Changes to a minibinder against a thioesterase domain-containing protein

The target was a thioesterase domain-containing protein from Bacteria candidate phyla.

Target sequence: MGEPALLHLKVRHYEVDSYGHVNHANYAHYFETARIEALEAVGLSLAEMQRQGYLIFAADLSIKYRSPAGVGETLEIITYIRDIRGARSLWVQEIREAGSRRVVATAEVTGAFMTETGRPVRAPQTFIEKLSALCVADAAAPGASHEPEIGGWRRWCLCRGRGLSGALRRMVA

Starting binder sequence: MTIEVTRDDERLTATVRVNGDIFTIRIRRRSNGNYTVSIRFERYTPSSEEYAARVMARLMEEFMR

Modelled complex:
Amino acid sequence: MGEPALLHLKVRHYEVDSYGHVNHANYAHYFETARIEALEAVGLSLAEMQRQGYLIFAADLSIKYRSPAGVGETLEIITYIRDIRGARSLWVQEIREAGSRRVVATAEVTGAFMTETGRPVRAPQTFIEKLSALCVADAAAPGASHEPEIGGWRRWCLCRGRGLSGALRRMVA
Amino acid sequence: MTIEVTRDDERLTATVRVNGDIFTIRIRRRSNGNYTVSIRFERYTPSSEEYAARVMARLMEEFMR
């Protein structure tokens, strides 16, 4: 059983919006940076994996925004792996403000191993052994208070489709 | 890039197509006032996460208004 990785970073001026809050996109960048640092710490830098013919991508990313961070705050990002299954790994991450310990945001990320051509592949056993240094069982995971969720996710169903029929919109980036 | 958005008062779903990449962003307003975002990549490239993060931020600003 492994231990969570820890990264500290200070919010920079260019990372906030006009209201002084970290832009939502930058939380994704903070989580990504923390995953990359965690991989490096266990000997699986992105460069090292690429040298061996492997890439790792975020196939799914889920973020819960709990409370905004601002300029000058120091963020503590905890990163660990909950499960590794074949070509996939489930990463769990939490951002807290270092002084107050306030939970700022949490994430769950599905990592996927791929060849250089983008084909999904099972992680080599040597990678799994190194990643095990980040594996933490749920009962041993760093505890953040979390609020009860409203029941299970509902599937997209007939009633939802009927409620959304007129709302399509095109956005140009 | 094309972005197809559907939404109601509590949820927004966007399907984004850019440079052959396809990803779906789902934003949900929780009952406690917090927001949840999920992003699923149908086709992944090194630049897809950056595009998705920028699109997500714009959609969040619009949805939170």

All structures and effects described here are model predictions, and none has been tested experimentally.

The first design, E4D/E61G, had much lower predicted affinity than the starting binder and no reliable binding pose. E4, on the binder's first strand, had made no lasting target contact, and E61, in its helix, only grazed target N23. Glycine may have destabilized the helix, but the two changes were not separated.

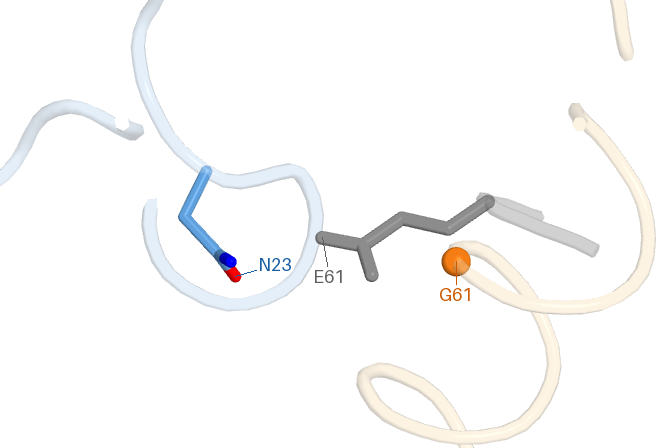
E61G near target N23, with the old side chain in gray, the new one in orange and target residues in blue. Only one of the repeated predictions is pictured each time, with dashes for its possible hydrogen bonds; a bond that most other predictions lack is treated as absent in the text.

A57R was computed to be strongly unfavorable, leaving the binder without a dependable pose. The helix residue A57 had rested against target A25. Two alanines let helices approach closely, and a long, charged arginine probably did not fit between them.

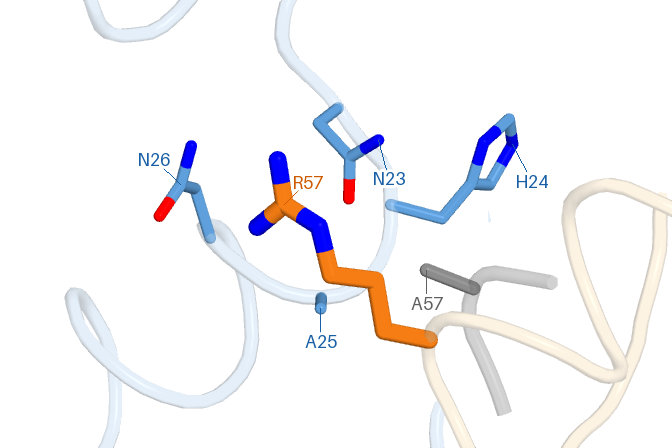
A57R with target N23, H24, A25 and N26.

With R11W, predicted binding was greatly reduced, and the model could not place the binder with confidence. R11, on the second strand, had no persistent contact with the target, so the contacts did not explain the loss.

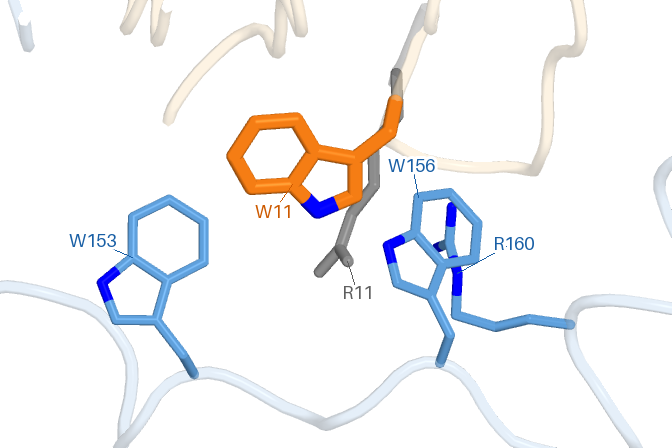
R11W laid onto the earlier design's pose, with target W153, W156 and R160.

R28L/L59A was predicted to be highly deleterious and gave no credible pose. R28, on the binder's third strand, had no regular target partner, while L59 in the helix had packed against target M171. Alanine would offer much less hydrophobic surface there, although either change could have been responsible.

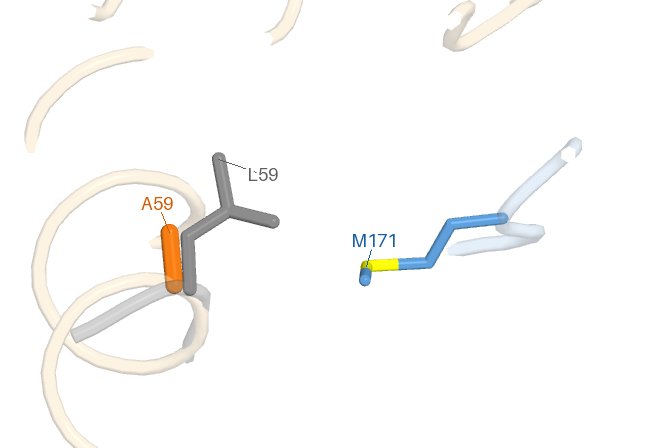
L59A laid onto the earlier design's pose, with target M171.

For I39V, predicted affinity was far lower and the pose was uncertain. I39 lay in the binder's fourth strand, which paired with a target strand, and formed a backbone hydrogen bond with target L61. Valine can make the same bond, so the loss may have reflected packing that depended on isoleucine's extra carbon.

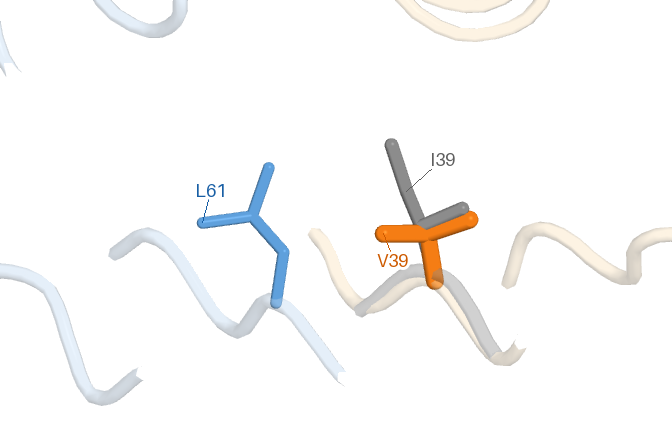
I39V laid onto the earlier design's pose, with target L61.

I39Y, at the same position, was computed to be very unfavorable, again with no well-defined pose. Tyrosine also retains the backbone groups that bonded to target L61. The results for a smaller and a larger side chain together suggested a space closely matched to isoleucine.

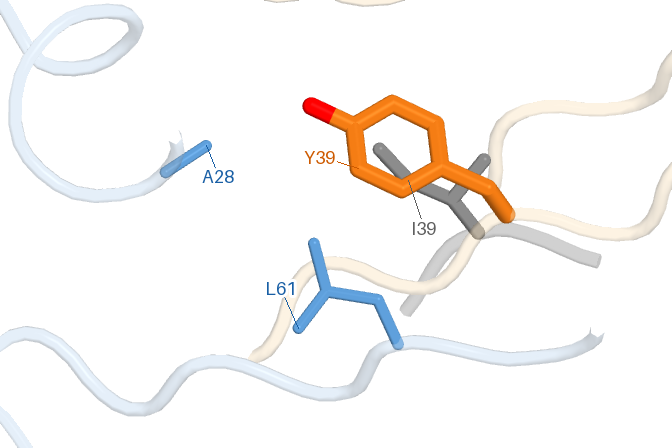
I39Y with target A28 and L61.

Y44V gave much higher predicted affinity. In the loop after the binder's fourth strand, Y44 had packed against target F57. Valine kept that contact and added one with target M114 as the binder shifted position. A compact hydrophobic side chain may have settled against this nonpolar patch more easily than the bulky ring. This became the best design so far.

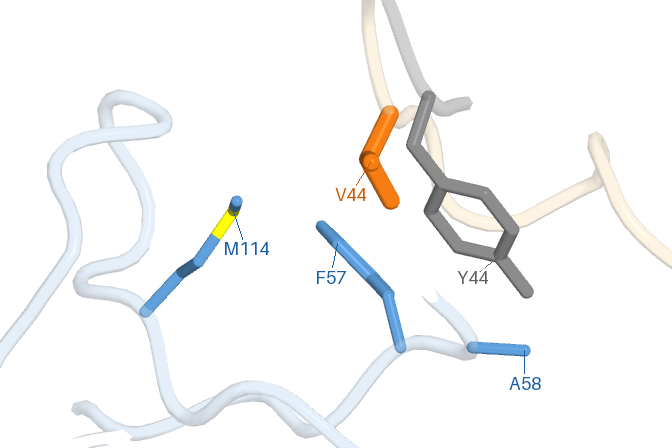
Y44V with target F57, A58 and M114.

E50S, made on the Y44V binder, was predicted to be beneficial. The helix residue E50 had only brushed target H29, whereas serine formed a hydrogen bond with it. The short hydroxyl side chain seemed better placed for the histidine, and it also removed a negative charge from the vicinity of target E32. Y44V/E50S was carried forward as the best design so far.

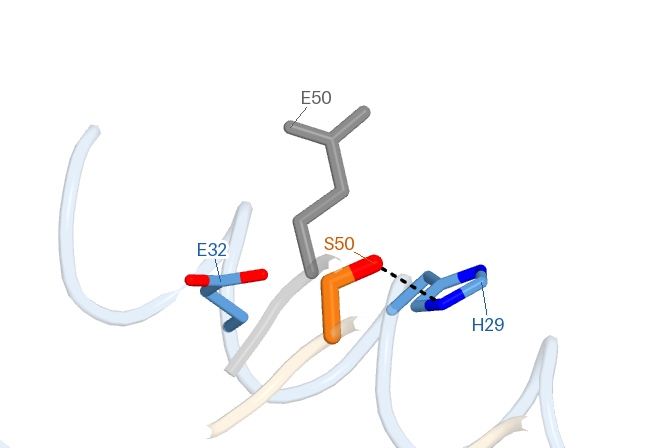
E50S with target H29 and E32.

R40Y/R54F sharply reduced predicted binding. On the binder's pairing strand, R40 had formed a salt bridge with target D60, but tyrosine made only slight contact with target A59 and D60. In the helix, R54 had grazed target A25 and H29, and phenylalanine grazed only A25. The hydrogen bond from binder S50 to target H29 also disappeared. Losing these polar interactions was a plausible cause, though neither change was tried alone.

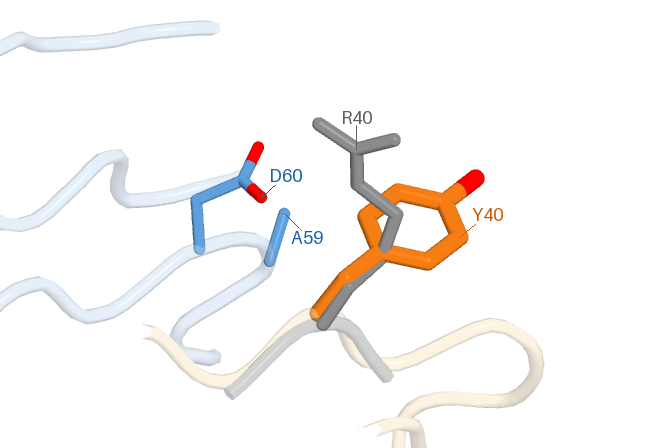
R40Y with target A59 and D60.

Predicted affinity was lower for R30N/M64E. Position 30, on the binder's third strand, had no stable target contact with either side chain. M64, at the end of the helix, had packed against target H24, which glutamate hardly reached. New contacts from binder N34 to target Y65 and from binder V44 to target A59 did not compensate. Loss of the methionine packing was the likelier explanation, but was not isolated.

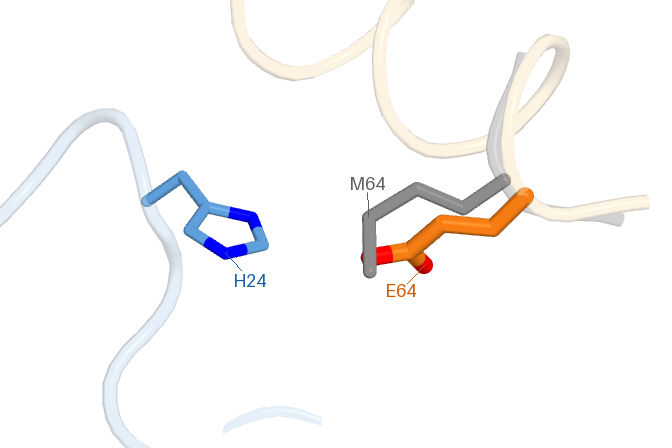
M64E with target H24.

E49W was predicted to be strongly deleterious. E49, early in the binder's helix, had formed a salt bridge with target R35 while lying against the like-charged target E32. Tryptophan packed against target E32, A58 and L61 but gave up the bridge. Binder F41, S50 and A57 also lost their contacts with target A58, H29 and H24, respectively. The bridge apparently mattered more than relief of the repulsion, and the large ring may have disturbed its neighbors.

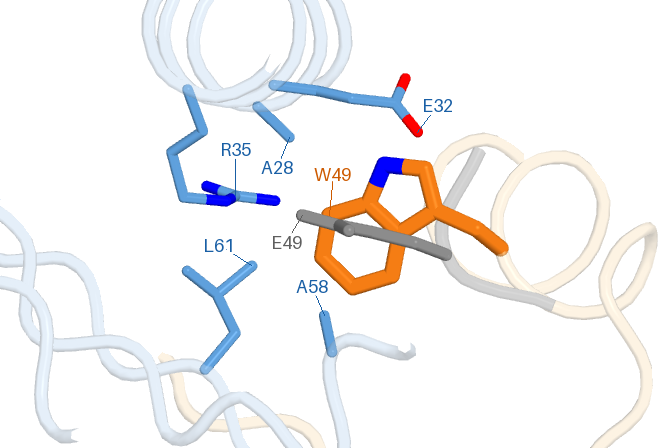
E49W with target A28, E32, R35, A58 and L61.

R30E left predicted binding essentially unchanged. Where the binder's arginine had no steady partner, glutamate formed a salt bridge with target R66 in a loop. Exposed charge pairs often gain little over their interactions with water, which may have applied here. The change was not kept.

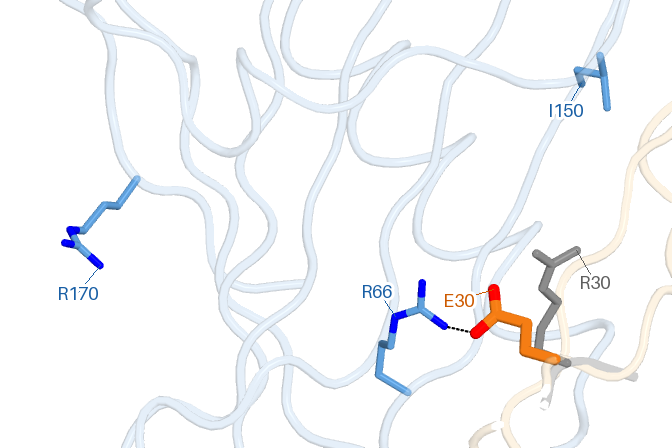
R30E with target R66, I150 and R170.

N34V/E49I was computed to be highly unfavorable. N34, at the start of the pairing strand, had lightly touched target Y65 and R66, and valine packed against R66. Isoleucine at binder position 49 lost the salt bridge to target R35 and only skimmed the surrounding residues. Binder M56 gained contact with target Y65, while binder F41 lost target A58. As with E49W, the missing bridge was a likely cause, though N34V may have contributed.

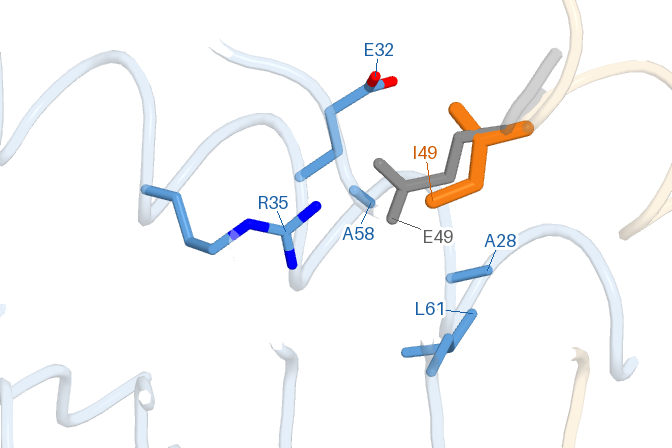
E49I with target A28, E32, R35, A58 and L61.

R29W/N34K had far lower predicted affinity. Neither side chain at position 29, on the binder's third strand, engaged the target consistently. Lysine at 34 packed against target R66, bringing two positive charges together. Binder Y35 gained packing against target Y65, but binder M64 lost target H24. Repulsion may have played a part, but could not be separated from the effect of the tryptophan.

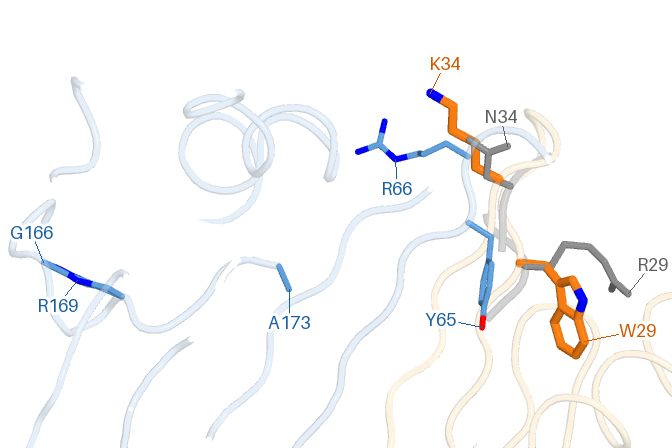
R29W/N34K with target Y65, R66, G166, R169 and A173.

With V37R, predicted binding was severely reduced and no convincing pose remained. V37, in the pairing strand, had made a backbone hydrogen bond with target I63 and packed against target Y65. Arginine probably forced too much length and charge into a site suited to a small, strand-favoring hydrophobic residue.

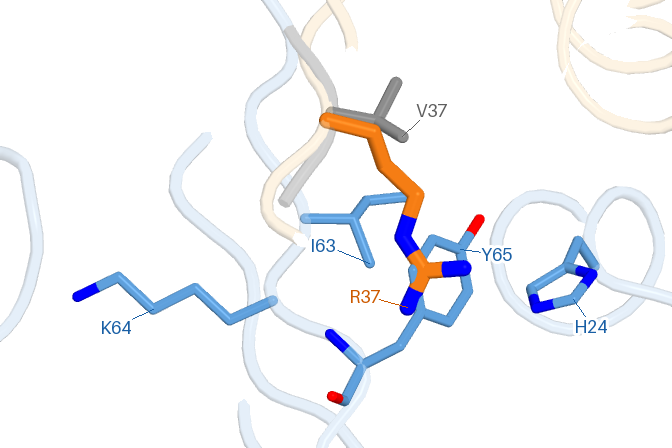
V37R laid onto the earlier design's pose, with target H24, I63, K64 and Y65.

R30K was predicted to be neutral. The binder's pose shifted, but lysine, like arginine, made no lasting target contact. Together with R30E, this suggested that the position tolerated either charge. Y44V/E50S remained the best design so far.

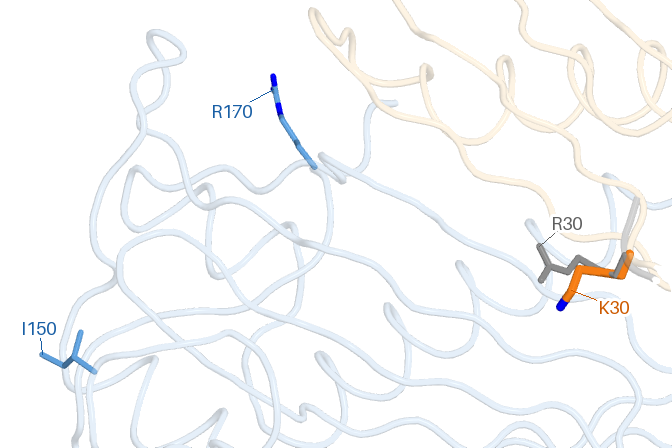
R30K with target I150 and R170.

S38N/P46Q improved predicted binding. In the pairing strand, S38 had made only marginal contact with target L61 and S62. The longer asparagine, whose amide can both donate and accept hydrogen bonds, bonded to target D60 and S62 and to the backbone of target L61. In the binder's loop, P46 had packed against target F57, whereas glutamine had no steady contact. The pose shifted, binder V37 and E49 gained packing against target I63 and L61, respectively, and binder V44 lost target M114. The new hydrogen bonds were a plausible source of the gain, but the two changes were only tried, and kept, together.

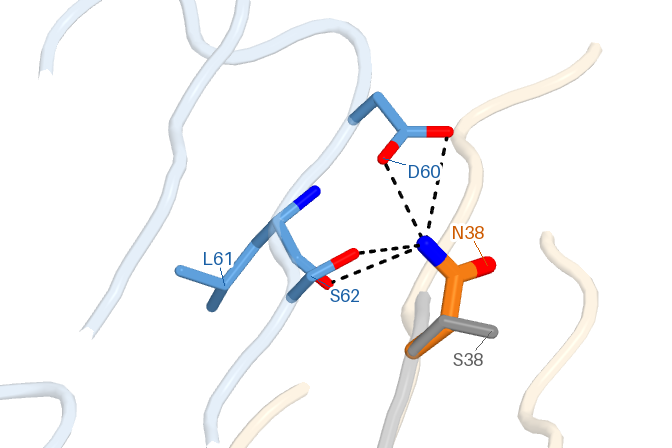
S38N with target D60, L61 and S62.

The best design overall was S38N/Y44V/P46Q/E50S, which had a confidently modeled interface and much higher predicted affinity than the starting binder.

Final binder sequence: MTIEVTRDDERLTATVRVNGDIFTIRIRRRSNGNYTVNIRFERVTQSSESYAARVMARLMEEFMR

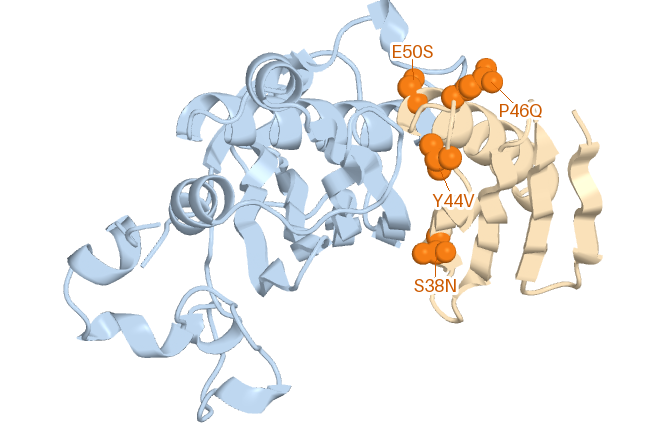
The final complex, with the target in pale blue, the binder in pale orange and side chains that differ from the start as orange spheres.

For this target, the predictions favored a binder strand whose Y35, V37, I39 and F41 made backbone hydrogen bonds with target Y65, I63, L61 and A59. Along it, they preferred valine at 37 and isoleucine at 39, and the best design had polar side chains in between and alongside: asparagine at 38 for target D60 and S62, and arginine at 40 for target D60. In the following loop, compact valine at 44 suited target F57 better than tyrosine did.

On the binder's helix, the predictions favored glutamate at 49 for target R35, serine at 50 for target H29, and a small residue at 57 against target H24 and A25. Binder A53 also rested on target A25, and methionines at 56, 60 and 64 packed against target H24. The predictions argued against arginine at 37 or 57, a smaller or bulkier residue at 39, and a hydrophobic replacement for E49. Less certainly, because these changes came in pairs, they discouraged removing R40, L59 or M64, putting glycine in the helix, or placing a positive charge at 34 beside target R66.